A loop lysine of pyridoxamine 5'-phosphate oxidase marks the site that this nanobody is modelled to bind, lying against neighbouring aspartates of the binder's CDR3. All structures and effects on binding described here are computational judgements drawn from a predicted interface, and none is measured.

Target sequence: MKKLDTTKLTDEQIEFFNSHLPYMATVNANGVPQVGPKASLKAIDASTIQYLEKTKSTAYANLKNGSVAAIVVADVPTHKAFRVLGHAEIHEGDDYAKKIVSGTDTPEAFVVNIKIEEIDA

Starting nanobody: EVQLVESGGGLVQPGRSLTLSCAASGFSISDNYMGWYRQAPGKQRELVAAIAVDGTFYADSVKGRFTISRDNAKNSIYLQMNSLRPEDTALYYCAASGDDQLEPYWGQGTQVTVSS

Backbone model:
């Protein structure tokens, strides 16, 4: 993978991201990483990856404590992949979050926006 | 406690249609990457169709013939399989991958056999 000169996703990258299972990595204050799938991650525009936090996971605690997020999406049969890095903008039950989660199965969820700072493709 | 139960498989002639269903219990599918996989005799299990947060994916061999769908109210996904061919013969599995879940949930599979 190679760092791109842009921090904006193309329409093709948005479509690819939103049709595959992303994996997100974060680190705690001691530098211990954790990584796992985040099926609810969605590219909502060229600059923002959003997910709904429902369980206050370890990943959420890390993001709230200032961790970078590294998010990879890949499709093995086609040998296509890319990765984004960014930091979280967190919305805990504010007006923004309420608009996003109203009408979903989990209207109490927090909204996490990862603002893209780097794209590797 | 967590279960995925597939149904709708059977023996059909080429050119016919089948609808597979997968009912989930013990978790909400709305938070999950849901997929249909198949395994033909002597082959590795392969992804056929998937439904993610805002998009779908289809293997090239099924594009235009198969449609995946999701009904969150029934906690179920479906695979509409049209214009079936003998090479579609396989055991079809439903799978779910959620947030922070390292291993997918798998159903037991439903057999689809397409034969003259």

Numbering runs sequentially along each chain, not by an antibody scheme. In the starting design, CDR3 follows the target loop from P37 to S40, which includes that lysine, K38. CDR1 meets target H20, L21, K54 and D105, while CDR2 lies along target N18, S19 and K42. Each trial changes the baseline, meaning the best nanobody so far, and is judged against it.

Trial 1, Y33V in CDR1, is predicted to be very damaging. The tyrosine rests against target H20 and L21, and with valine the nanobody cannot be placed reliably. A short, branched side chain probably cannot cover the surface that the ring does.

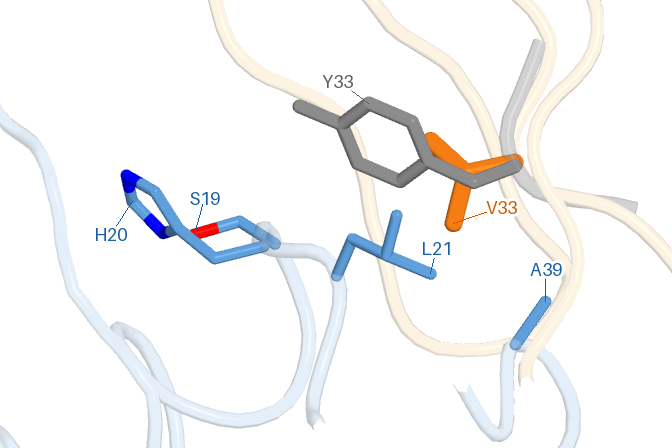
Y33V is laid onto the baseline pose near target H20 and L21, with the old side chain gray, the new one orange and target residues blue. In every panel, a dashed line is a polar contact in that particular model; the text goes by what most predictions agree on, which may be fewer bonds.

Trial 2 combines S30D and Y33N, and is expected to hurt badly. Binder S30 only grazes target D105 beforehand, and the variant has no dependable pose. Aspartate may repel D105, and asparagine lacks the ring that covers target H20 and L21, but the two effects cannot be separated.

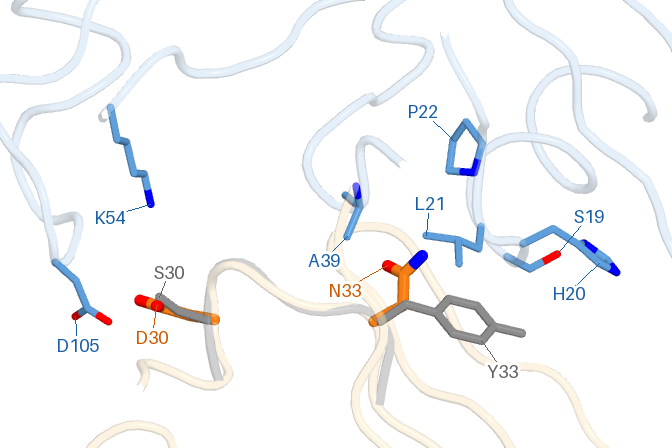
S30D and Y33N are overlaid on the baseline pose with target H20, L21, K54 and D105.

In trial 3, Y33M with D99N is predicted to be strongly damaging. In the baseline, D99 of CDR3 leans on target K38 and hydrogen-bonds to the S40 side chain and the backbone of A39 and S40. The variant's placement is uncertain, which could reflect the lost ring, the lost charge or both.

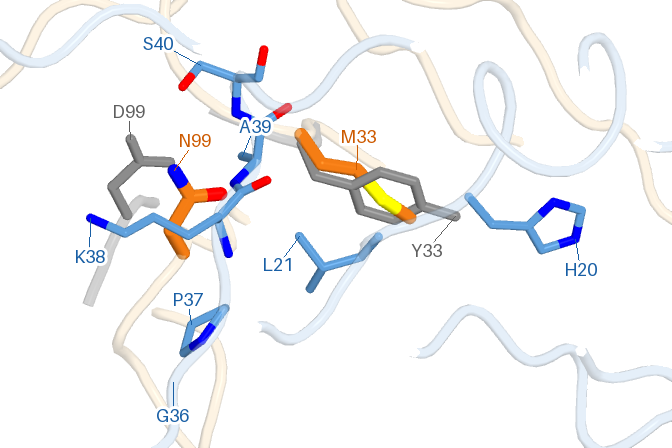
Y33M and D99N appear on the baseline pose beside target H20, L21 and G36 to S40.

Trial 4 makes D99L alone, which is expected to hurt greatly. No trustworthy pose emerges. Leucine's side chain cannot accept hydrogen bonds, so it would probably leave the polar groups of target A39 and S40 without a partner.

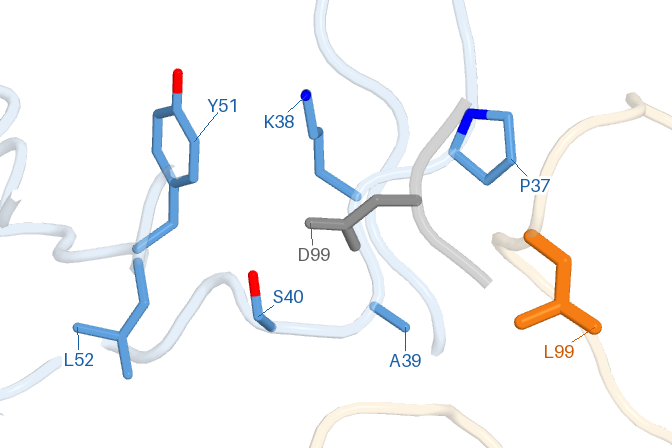
D99L is laid onto the baseline pose next to target K38, A39 and S40.

Trial 5 pairs Y33M with Q101N and is predicted to be highly damaging. Q101 in CDR3 has only a glancing contact with target P37, and the variant cannot be positioned with confidence. Loss of the ring is the likelier cause, given Y33V, although this trial does not isolate it.

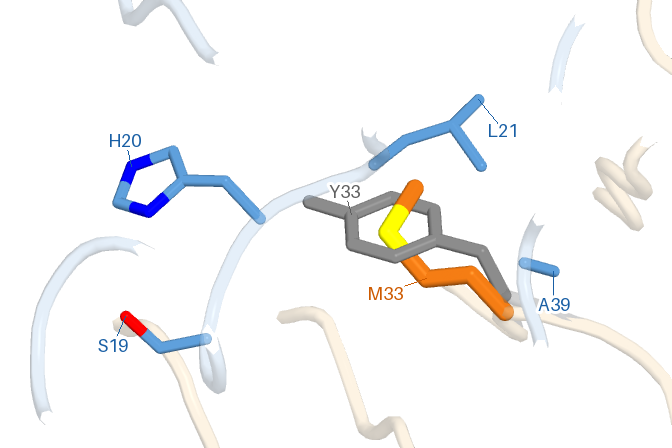
Y33M is superimposed on the baseline pose with target S19, H20, L21 and A39.

Trial 6, N32Y in CDR1, is predicted to be highly advantageous. Both asparagine and tyrosine merely brush target A39, so direct contacts do not explain the gain. Elsewhere, binder Y33 acquires a hydrogen bond to the backbone of target S19, while binder A52 eases away from S19, and V53 and D54 from target K42. The new ring may shape CDR1 and adjust how the nanobody sits. N32Y joins the baseline.

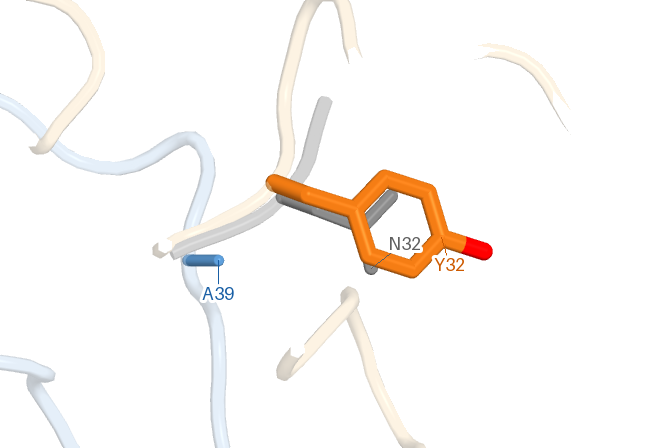
N32Y is shown beside target A39.

Trial 7, A52Y in CDR2, is expected to hurt severely. The alanine now just reaches target N18, and with tyrosine the pose becomes unreliable. There is probably too little room for a ring beside this helical part of the target.

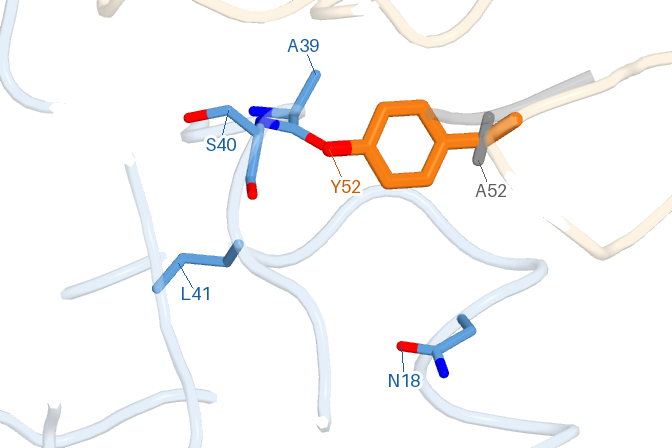
A52Y is shown with target N18, A39, S40 and L41.

In trial 8, G98A in CDR3 is predicted to be very damaging. The glycine skims target P37 and A39, and adding only a methyl group leaves no convincing pose. Space may be tight, or the loop may need a backbone shape that glycine adopts most easily.

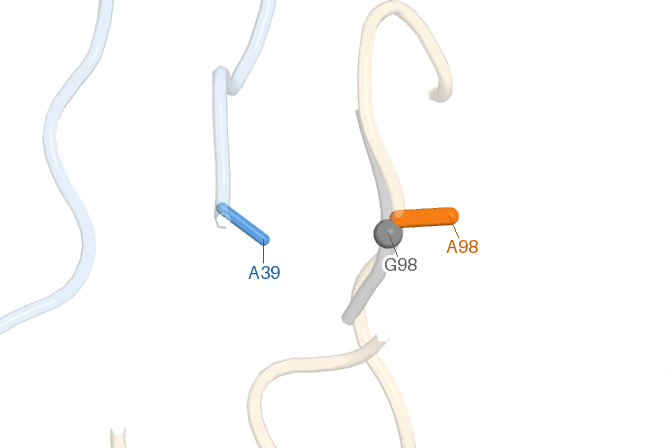
G98A is shown next to target A39.

Trial 9 introduces G55K in CDR2 and is expected to hurt a great deal. Glycine makes a backbone-to-backbone hydrogen bond with target N18. Lysine lies against target N18 and S19 but loses that bond, and binder Y33 loses its bond to S19. The added bulk seems to disturb a close approach of the main chains.

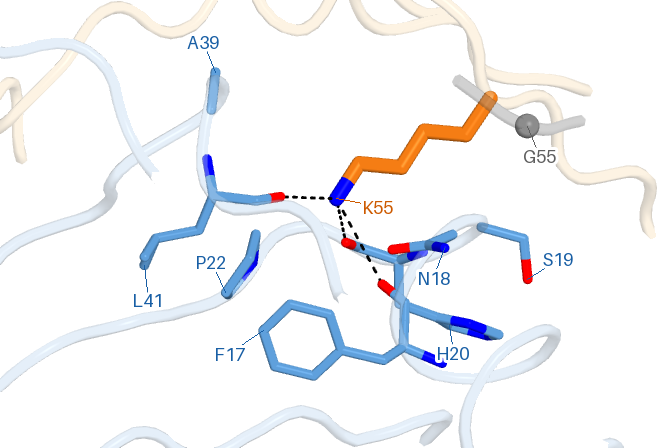
G55K is shown among target F17, N18, S19 and H20.

Trial 10, A52S with G98W, is predicted to be severely damaging. The original small residues lightly touch the target, A52 at N18 and G98 at P37 and A39, and the variant has no reliable placement. G98A makes tryptophan a plausible culprit, but serine's share is unknown.

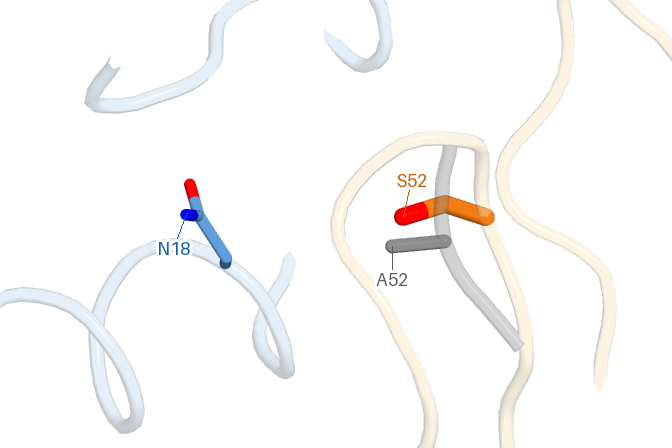
A52S is laid onto the baseline pose beside target N18.

Y33P, in trial 11, is expected to hurt heavily. The baseline tyrosine covers target S19, H20 and L21 and hydrogen-bonds to the S19 backbone, whereas the proline variant cannot be placed with any certainty. Proline removes the aromatic surface and may also distort CDR1.

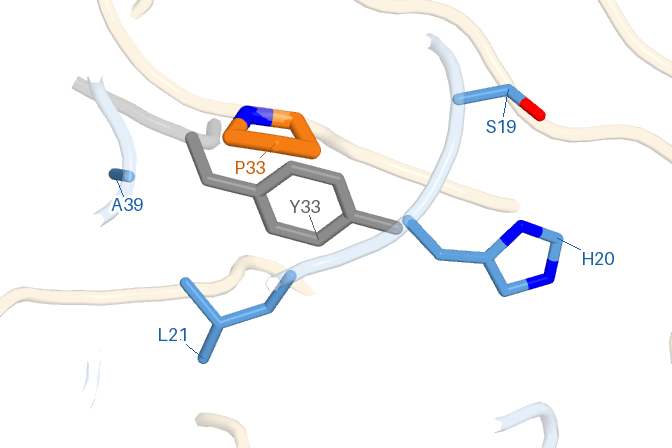
Y33P is shown with target S19, H20 and L21.

Trial 12 makes D100E and L102Y in CDR3, a pair predicted to be damaging. Glutamate keeps the backbone hydrogen bond with target P37 but loses the salt bridge to K38. Where leucine hardly reaches P37, tyrosine settles against target G36 and P37 and hydrogen-bonds to the V35 backbone. Binder S97 also loses contact with target L21. The new contacts apparently do not repay the losses, though neither change is tested alone.

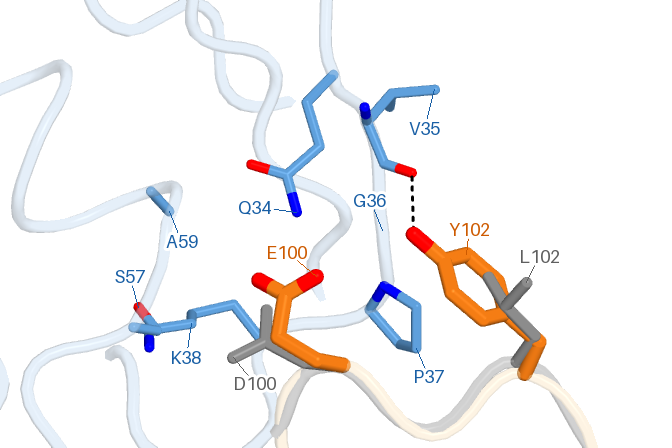
D100E and L102Y are shown along target V35, G36, P37 and K38.

Trial 13 tests D99N by itself, and it is predicted to be strongly damaging. Asparagine retains the contact with target K38 and the hydrogen bonds to A39 and S40, so the contacts alone do not explain this. Charge is the likely difference, since a carboxylate is a stronger acceptor than an amide and complements the nearby lysine.

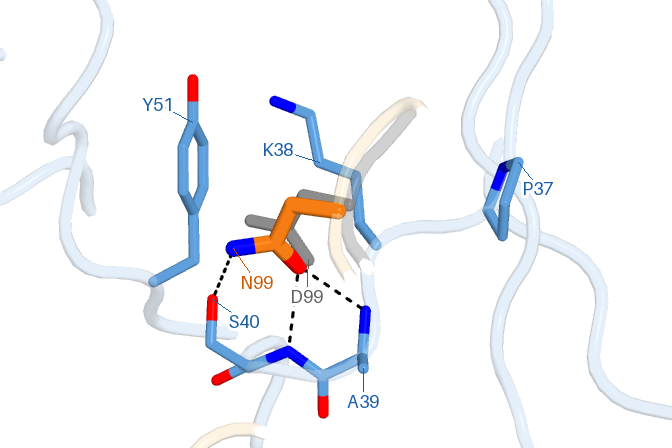
D99N is shown against target K38, A39 and S40.

In trial 14, D54G with S97V is expected to help. Binder position 54 stays at the fringe of target N18 and K42. In CDR3, valine keeps serine's contact with target L21 and extends it to P37, suiting these nonpolar residues. Binder V53 gains contact with target S40, while Y33 loses its hydrogen bond to target S19. Better hydrophobic packing is a reasonable explanation, but the glycine may contribute too. Both changes enter the baseline.

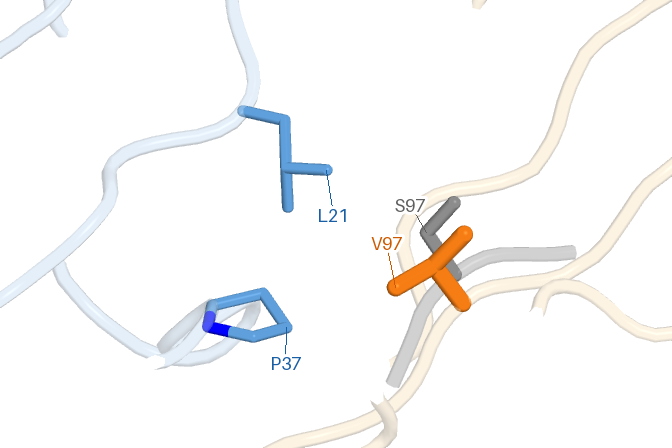
S97V is shown with target L21 and P37.

Trial 15, V97I with D100P, is predicted to be highly damaging. The model finds no dependable pose. Proline cannot make aspartate's salt bridge to target K38, and its constrained backbone may upset the bond to P37. Isoleucine could also crowd the space that valine fills by target L21 and P37.

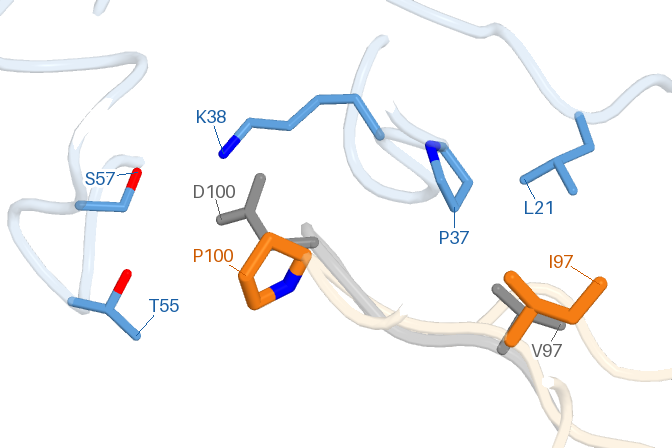
V97I and D100P are shown near target L21, P37 and K38.

Trial 16 combines V97I with D99S and is expected to hurt substantially. Isoleucine preserves valine's contacts with target L21 and P37. Serine still meets target K38 and bonds to the A39 backbone, but loses the charge and the bonds to S40. That points to D99S, in line with the other replacements there, without clearing V97I.

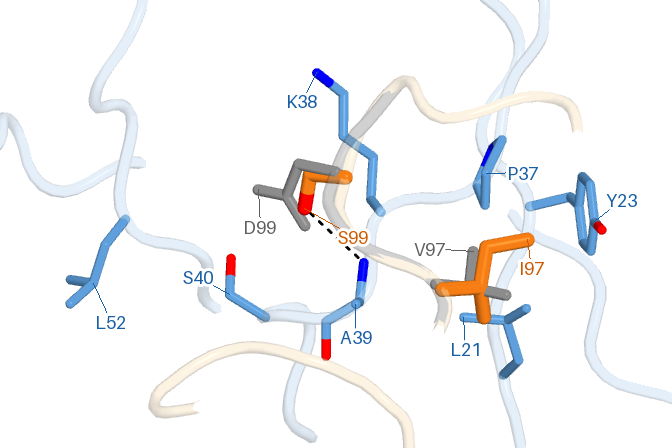
V97I and D99S are shown with target L21 and P37 to S40.

Trial 17, D31T in CDR1 with F57R in CDR2, is predicted to be advantageous. Threonine stays against target S40 and trades aspartate's salt bridge with target K54 for packing and a hydrogen bond. Phenylalanine rests on target H20 and D75, whereas arginine forms a salt bridge with D75, lies along S19 and H20, and hydrogen-bonds to H20 and the S19 backbone. Arginine seems the better match for this polar, acidic patch, although the gain belongs to the pair. Both changes are kept.

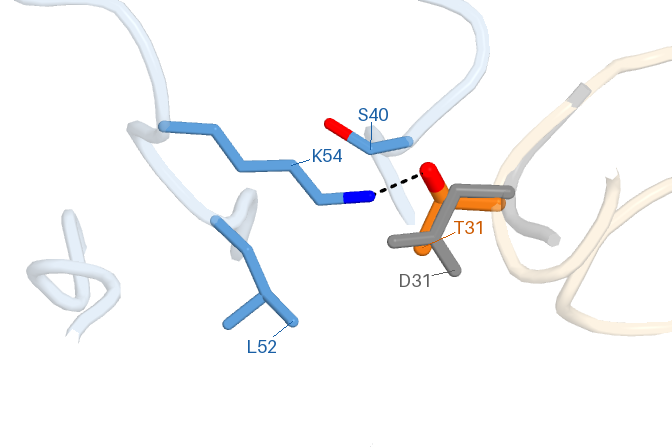
D31T is shown beside target S40, L52 and K54.

The best design overall carries D31T, N32Y, D54G, F57R and S97V. Its interface is modelled with confidence and is predicted to be far better than the starting one.

Final nanobody: EVQLVESGGGLVQPGRSLTLSCAASGFSISTYYMGWYRQAPGKQRELVAAIAVGGTRYADSVKGRFTISRDNAKNSIYLQMNSLRPEDTALYYCAAVGDDQLEPYWGQGTQVTVSS

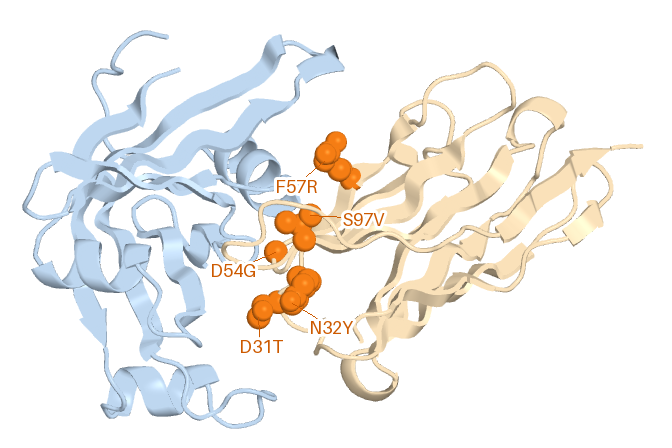
The whole final complex is shown with the target pale blue, the binder pale orange and the side chains that differ from the start as orange spheres.

Against this target, the predictions favor a binder built around Y33, whose ring covers target H20 and L21, and D99, whose carboxylate meets the target loop from K38 to S40. They also favor tyrosine at binder position 32, despite its scant direct contact. Paired changes support a small hydrophobic residue at 97 against target L21 and P37, aspartate at 100 for target K38, and arginine at 57 facing target D75, with binder T31 and G54 as compatible companions.

The predictions disfavor replacing the ring at binder position 33 with a nonaromatic side chain, removing the charge at 99, or adding bulk at A52, G55 or G98. Extra contacts are not expected to help when they come at the cost of the backbone bond to target N18 or the salt bridge to target K38.